Client: How does a binder grip a protein strand that mixes greasy side chains with acidic ones and has backbone groups needing hydrogen-bond partners? My target is a DUF3168 domain-containing protein: MSIKELIFQTISDMELNIPVSYGFSDDTDFPKIVYFHVHTTEKRLSDKRKIKHHVYQLNFYDLVPHDLDSSEILQKIQNSLDDTKLNTGSWQEVIDVDADRKETQFMYFLEIYS

My starting design is a 75-residue minibinder: GQRLFSTDGARFLQSPDRIIRVRITADEAREVLAGVPNVEVTVNEDPDGRVLINAYAPNDDDARELLRRIQALPR

Folding the sequences together gives this model.
Amino acid sequence: MSIKELIFQTISDMELNIPVSYGFSDDTDFPKIVYFHVHTTEKRLSDKRKIKHHVYQLNFYDLVPHDLDSSEILQKIQNSLDDTKLNTGSWQEVIDVDADRKETQFMYFLEIYS
Amino acid sequence: GQRLFSTDGARFLQSPDRIIRVRITADEAREVLAGVPNVEVTVNEDPDGRVLINAYAPNDDDARELLRRIQALPR
Repeated sequence: MSIKELIFQTISDMELNIPVSYGFSDDTDFPKIVYFHVHTTEKRLSDKRKIKHHVYQLNFYDLVPHDLDSSEILQKIQNSLDDTKLNTGSWQEVIDVDADRKETQFMYFLEIYS
Repeated sequence: GQRLFSTDGARFLQSPDRIIRVRITADEAREVLAGVPNVEVTVNEDPDGRVLINAYAPNDDDARELLRRIQALPR
């Protein structure tokens, strides 16, 4: 199972009833999850052995704010990923404001390391 | 997804940044950002004359003030 497939399967198995997409989403409904590959690094262990480290990013989008310390849904997502062979960073918050429509979207992103 | 960049090397050891993102005119950006001392800003100008503001607001008071100013802009 590839890292891309592992992330998708891990989130899907949570049964959050939240759409999950790779790369981009045309979905207009919230909340929604989008994840994508950021980069890959190789580490040489010896002359004949190399390992790959992949970095992915997962974005959780919503119309309401979530507390980075206490949000049940953000904690469940991170914990489910950490229960696999993956490791996660810390959640970060982006507040995206449409000044013309006076509308705000909240994006929470998490780096995922293999 | 969007990846925001900081040029300060010390920020690699601290990544709790809250980012406020808005697309407004340059005049509006000047008004919104005036006198908010602890905010780092990346500005990208669009061909239509609006600017994309990515404001790094590490403390809650500055973040709330920026949001209040953006929401108060005349429309």

Consultant: Every structure and outcome here is a computed prediction, with no laboratory measurement behind it. The binder lays its first strand alongside target Glu93 to Val97, pairing backbone to backbone. Its second helix and tail reach target Ile95, Val97, Ala99, Asp100 and Lys102. Each variant is compared with the parent sequence, the best design so far.

Client: Binder Ile19, in the first strand, pairs with the backbone of target Glu93 and Ile95 and rests against Val94. Does Ile19Thr strengthen the binder's hold?

Consultant: No, predicted binding gets weaker, so the parent sequence stays. No reliable bound arrangement emerges. Threonine is branched and suits a strand, but it is smaller and more polar, and probably covers target Val94 less well.

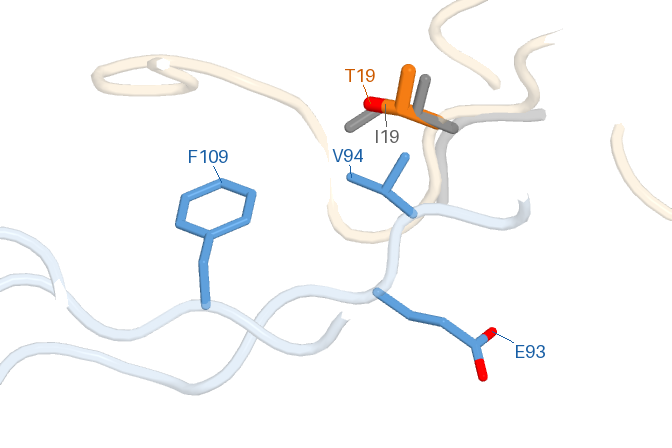
Ile19Thr near target Glu93, Val94 and Phe109, with the old side chain gray, the new one orange and target residues blue. Only one of the repeated predictions is pictured each time, with dashes for its possible hydrogen bonds; only those that persist from model to model count as bonds in the text.

Client: Binder Arg18 forms a salt bridge with target Glu93 and touches Ile95, while Gln71, in the binder's second helix, makes a backbone hydrogen bond to target Lys102. Is Arg18Ser + Gln71Leu a gain-of-affinity change?

Consultant: Yes, predicted affinity improves, and this becomes the parent sequence. The binder shifts, Ser18 hydrogen-bonds to target Glu93, and Leu71 keeps the backbone bond while also lying against Lys102. Leucine plausibly suits the lysine's hydrocarbon stem, though either mutation could supply the gain.

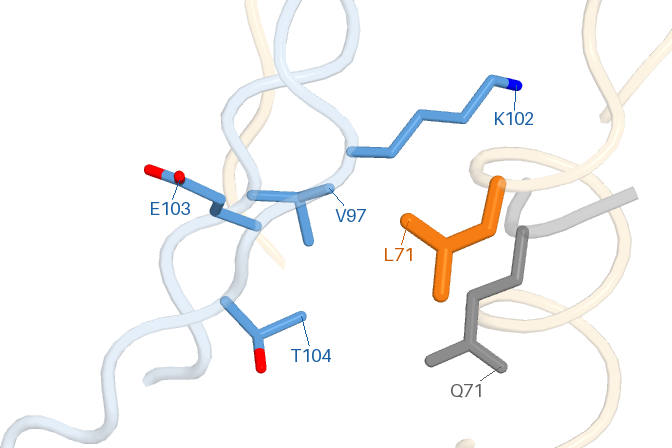
Gln71Leu beside target Val97, Lys102, Glu103 and Thr104.

Client: Binder Ala10 sits in a loop with no lasting target contact, and Asp17, in the first strand, grazes target Leu68 and Glu93. Does Ala10Trp + Asp17Arg favour or disfavour binding?

Consultant: It favours predicted binding, and both mutations carry forward. Arg17 lies against target Leu68 and forms a salt bridge with Asp69, while Trp10 finds no steady partner. Binder Ser18 and Leu71 add packing against target Glu93 and Thr104, respectively. Reversing a negative charge near an acidic patch is the likely benefit, but this pair alone cannot establish that.

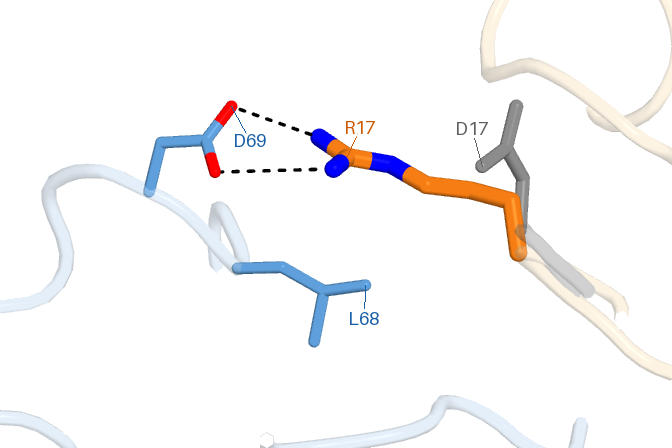
Asp17Arg beside target Leu68 and Asp69.

Client: Gly1, at the binder's tip, has no consistent contact in this parent sequence. Explain what Gly1Ala does to binding.

Consultant: It leaves predicted binding about unchanged and is not kept. Ala1 touches target Val34, and binder Arg17 gains a backbone hydrogen bond to target Gln92, yet these additions bring no clear benefit.

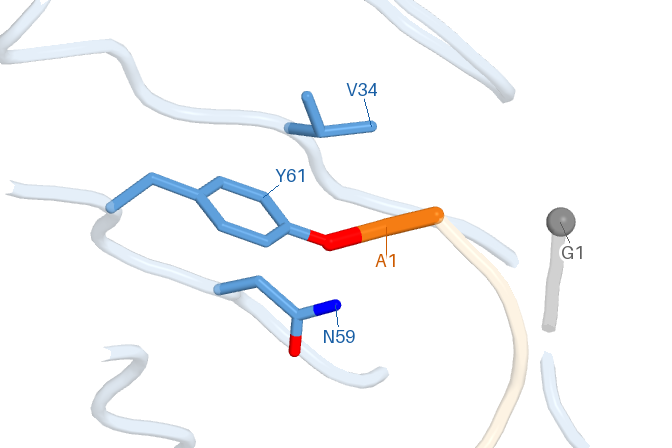
Gly1Ala near target Val34, Asn59 and Tyr61, with the old binder laid onto the new pose.

Client: Binder Arg21 pairs with the backbone of target Ile95 and Val97, touches Val94 and forms a salt bridge with Asp96. Binder Leu71 meets target Lys102 and Thr104. Is it true that Arg21Phe + Leu71Trp would leave binding unaffected?

Consultant: No, predicted binding would drop sharply, so neither is adopted. The complex has no dependable geometry. Phenylalanine cannot complement the charge of Asp96, and tryptophan may crowd the helix contact, but their effects are not separated here.

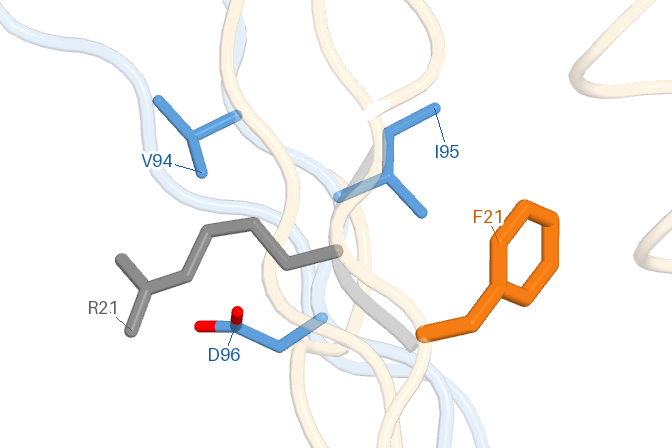
Arg21Phe laid onto the earlier pose, near target Val94, Ile95 and Asp96.

Client: Does Arg21Trp alone, replacing that same partner of target Asp96, strengthen the hold?

Consultant: No, modelled binding gets far weaker, and Arg21 stays. The binder cannot be placed with confidence. Arginine offers a slim stem for target Val94 and a positive tip for Asp96, and a bulky neutral ring probably cannot do both jobs.

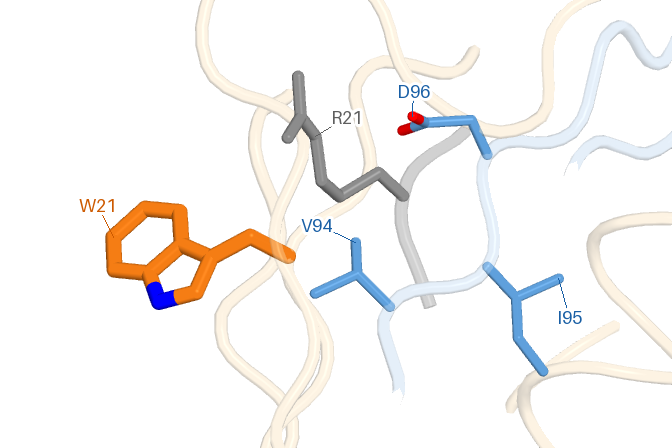
Arg21Trp laid onto the earlier pose, near target Val94, Ile95 and Asp96.

Client: In the binder's loops, Ser15 brushes target Gln92 and Leu73 makes a backbone hydrogen bond to target Lys102. Does Ser15Asp + Leu73Asp bring a gain in affinity?

Consultant: No, it greatly reduces predicted affinity and is set aside. Asp15 still brushes Gln92, but Asp73 loses contact. The binder shifts, bringing its Leu67 against target Ile95, and its Arg75 loses a salt bridge with target Asp100. Added negative charge may suit this acidic surface poorly, or the tail may need leucine to position it.

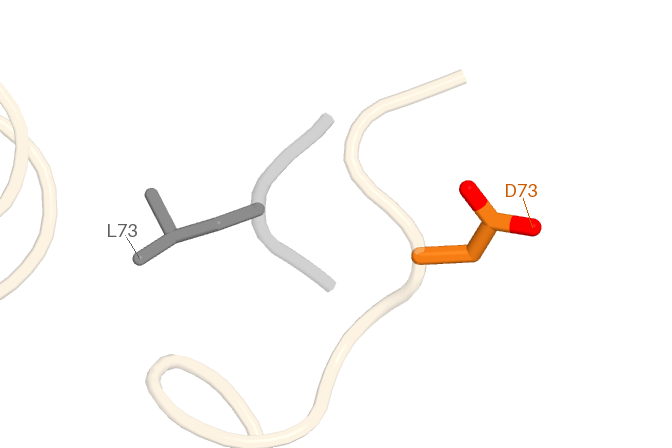
Leu73Asp with the old binder laid onto the new pose and no target residue close enough to draw.

Client: Binder Leu4 is a loop residue without a steady target partner, while Ile20, in the first strand, rests on target Ile95. Comment on whether Leu4Ala + Ile20His favours or disfavours binding.

Consultant: It strongly disfavours predicted binding and is dropped. No trustworthy complex emerges. Polar histidine is probably a poor neighbour for Ile95, although shortening Leu4 may also contribute.

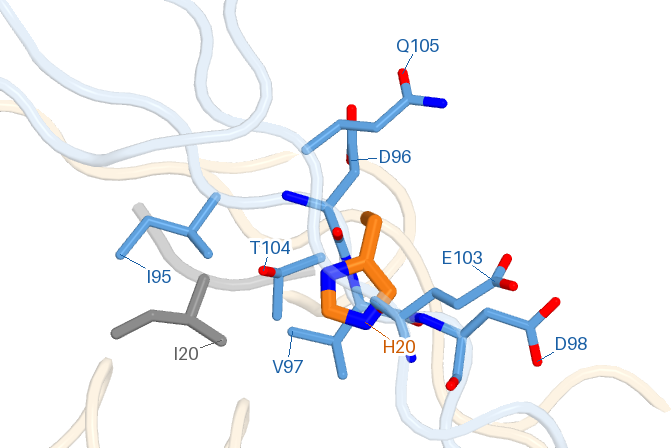
Ile20His laid onto the earlier pose, near target residues including Ile95, Val97 and Thr104.

Client: Binder Gln2, in the opening loop, has no regular contact at this stage, and Leu71 lies against target Lys102 and Thr104. What does Gln2Phe + Leu71Glu do to binding?

Consultant: It severely impairs computed binding, so the parent sequence stands. The binder's placement becomes uncertain. Glutamate might seem a natural partner for lysine, but leucine's nonpolar packing may matter more here. The mutation at position 2 could share the blame.

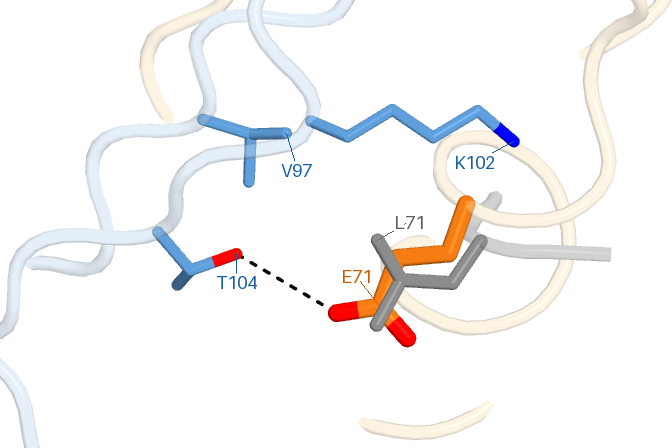
Leu71Glu near target Val97, Lys102 and Thr104.

Client: Ala72, in the binder's second helix, only skims target Lys102. Would Ala72Ser leave binding unaffected?

Consultant: Yes, predicted binding is essentially unaffected, and Ala72 is retained. Serine skims Lys102 just as lightly, so its hydroxyl apparently has little to offer at this margin.

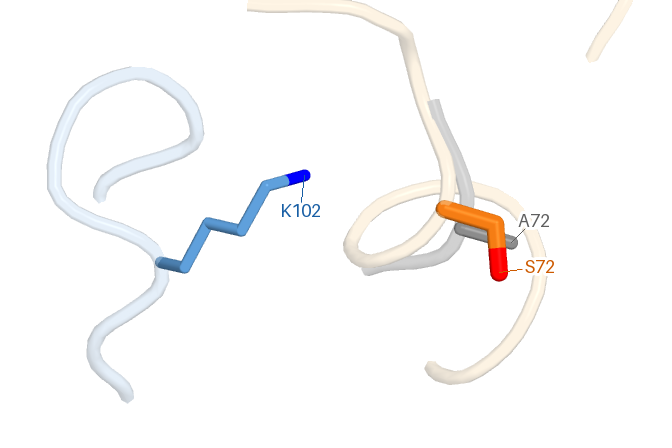
Ala72Ser beside target Lys102.

Client: Binder Ile19 and Arg21 both pair with the target strand and touch its Val94, and Arg21 also reaches Asp96. Does Ile19Ser + Arg21Ile tighten the grip?

Consultant: No, predicted binding gets weaker, and neither is kept. Backbone pairing survives in a shifted pose, but Ser19 no longer covers Val94, and Ile21 touches Val94 without bridging to Asp96. Binder Arg3 takes up that salt bridge, while binder Pro16 loses its backbone bond to target Gln92. This suggests that the side chains matter even when the strands still pair.

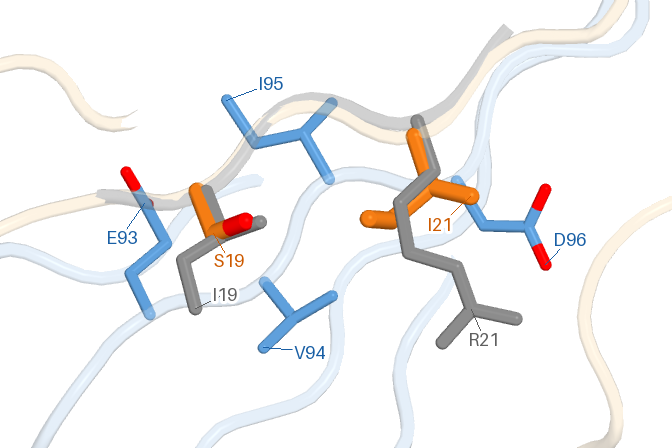
Ile19Ser + Arg21Ile along target Glu93, Val94, Ile95 and Asp96.

Client: Binder Ser18 hydrogen-bonds to target Glu93, and Arg23, further along the binder strand, grazes target Val97 and Ala99. Is Ser18Glu + Arg23Met a gain-of-affinity change?

Consultant: No, it reduces expected affinity steeply and is discarded. There is no convincing bound structure. Repulsion between Glu18 and target Glu93 is a plausible cause, and removing Arg23's positive charge may compound it.

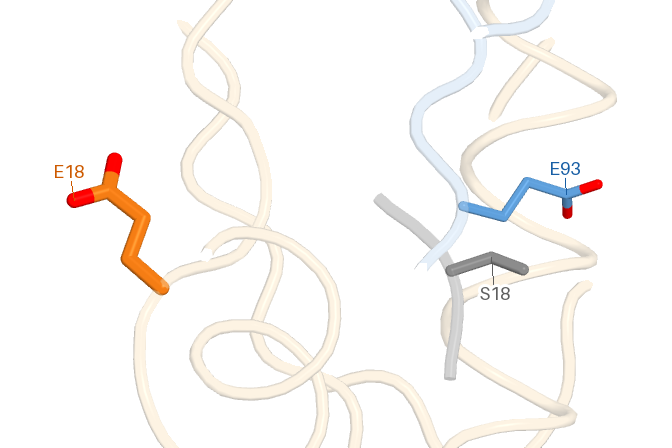
Ser18Glu laid onto the earlier pose, beside target Glu93.

Client: Binder Leu73 bonds through its backbone to target Lys102. Does Leu73Tyr favour or disfavour binding?

Consultant: It disfavours predicted binding, so leucine stays. Tyr73 hardly reaches Lys102, binder Ile70 comes off target Val97, and binder Arg75 loses its packing and salt bridge with target Asp100. The aspartate variant also loses that bridge, suggesting that leucine's shape helps seat the tail.

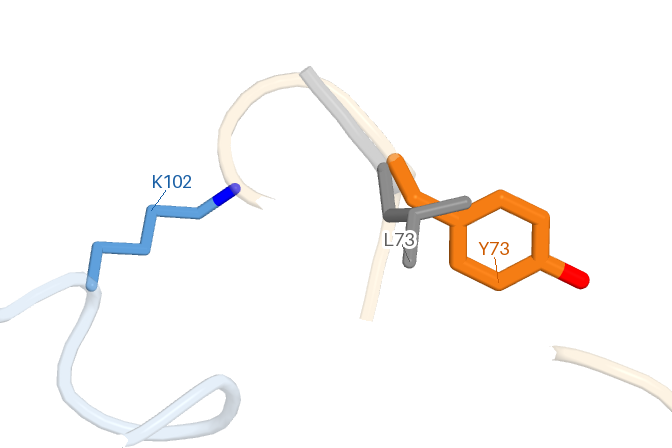
Leu73Tyr near target Lys102.

Client: Ile70, in the binder's second helix, sits against target Val97. Explain what Ile70Gln does to binding.

Consultant: It greatly impairs modelled binding and is not carried forward. No well-defined complex remains. A polar amide probably fits badly against valine and may also disturb how the helix sits within the binder.

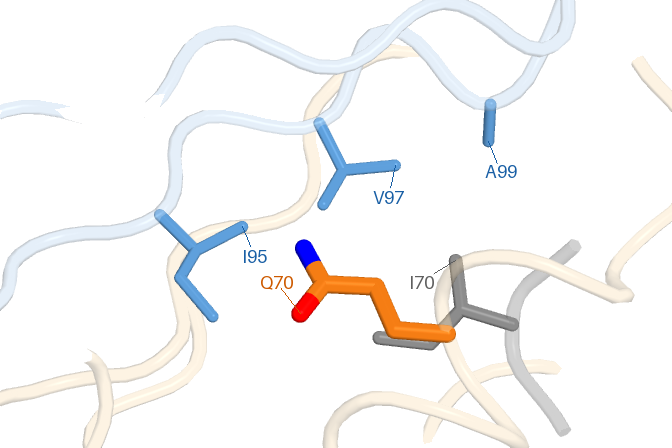
Ile70Gln laid onto the earlier pose, near target Ile95, Val97 and Ala99.

Client: Binder Arg3, in the opening loop, lacks a stable contact, while Ser18 touches and hydrogen-bonds to target Glu93. Is it true that Arg3Gln + Ser18Asn would leave binding unaffected?

Consultant: No, predicted binding would fall a long way, and the parent sequence remains. The binder shifts and Asn18 loses hold of Glu93. Binder Pro16 parts from target Gln92, and Arg17 from target Leu68 and Asp69, although binder Leu67 now meets target Ile95. Asparagine may unsettle this end of the strand, but the loss of Arg3's charge could matter too.

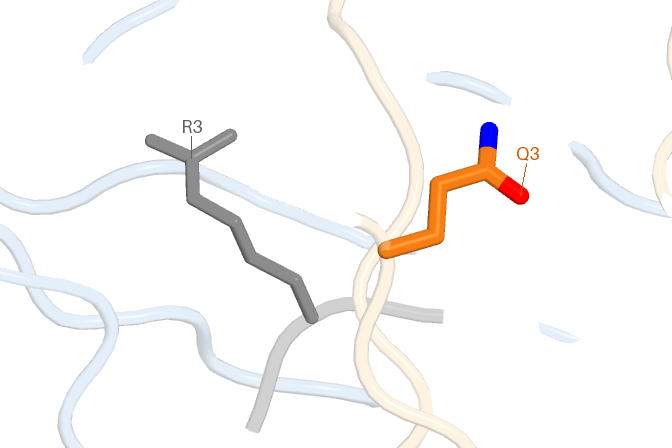
Arg3Gln with the old binder laid onto the new pose and no target residue close enough to draw.

Client: Binder Arg21 engages target Val94 and Asp96, and binder Ile70 covers target Val97. Does Arg21Ile + Ile70Gly strengthen the hold?

Consultant: No, predicted binding gets far weaker, and both are left behind. The binder has no reliable placement. Isoleucine cannot form the salt bridge, while glycine removes a nonpolar side chain and tends to loosen helices, so both may contribute.

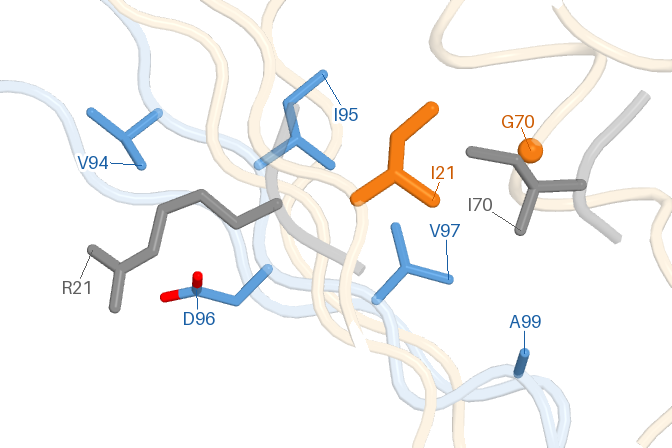
Arg21Ile + Ile70Gly laid onto the earlier pose, near target Val94, Asp96 and Val97.

Client: Binder Trp10 still has no steady target contact in its loop. Is the reversion Trp10Ala a gain-of-affinity substitution?

Consultant: Yes, predicted affinity improves, giving a new parent sequence. Ala10 has no steady partner either, so local contacts do not explain the gain. Elsewhere, target Gln92 picks up a backbone hydrogen bond from binder Arg17 and packing from Ile19. With alanine restored, the advance over the Arg18Ser + Gln71Leu variant belongs to Asp17Arg alone.

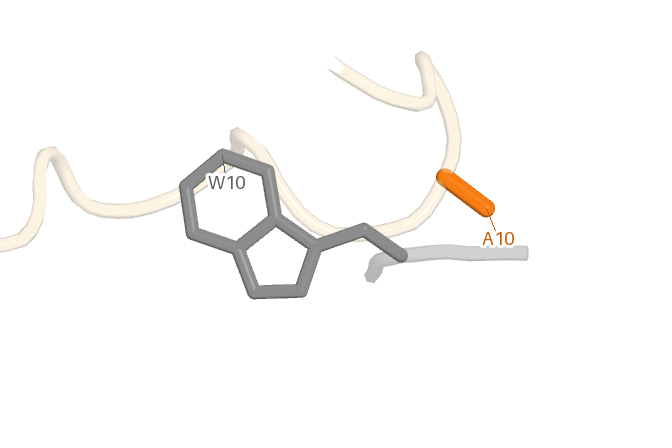
Trp10Ala with the old binder laid onto the new pose and no target residue close enough to draw.

Client: Which design comes out best overall?

Consultant: The one carrying Asp17Arg + Arg18Ser + Gln71Leu, which has a confidently modelled interface and is predicted to bind far better than the start: GQRLFSTDGARFLQSPRSIIRVRITADEAREVLAGVPNVEVTVNEDPDGRVLINAYAPNDDDARELLRRILALPR

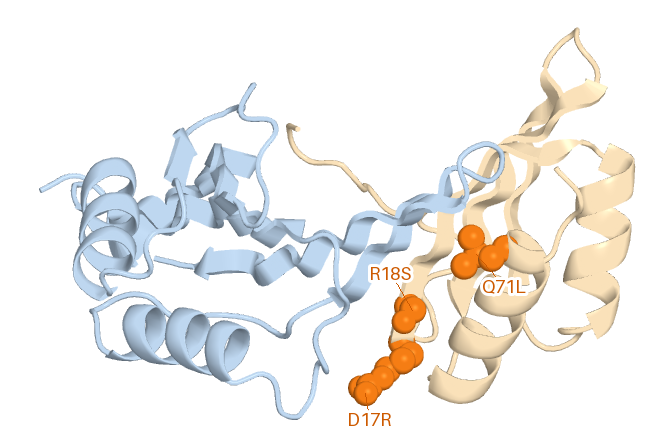
The whole final complex, with the target pale blue, the binder pale orange and the side chains from Asp17Arg + Arg18Ser + Gln71Leu as orange spheres.

Client: What does this target want from a binder?

Consultant: The predictions favour a paired strand supported by aliphatic side chains: binder Ile19 on target Val94, Ile20 on Ile95, and Val22 and the helix residue Ile70 on Val97. Around these, they favour positive charges facing the target's acids, with binder Arg17 at Asp69, Arg21 at Asp96, and Arg50 and Arg75 at Asp100. Small, polar Ser18 suits target Glu93, while binder Leu71 and Leu73 hold target Lys102.

They argue against polar replacements at binder positions 19 and 70, aromatic rings at 21 and 73, and tryptophan at 10. Less certainly, because the evidence comes from paired mutations, they also disfavour histidine at 20, asparagine at 18, and acidic side chains at 18, 71 and 73.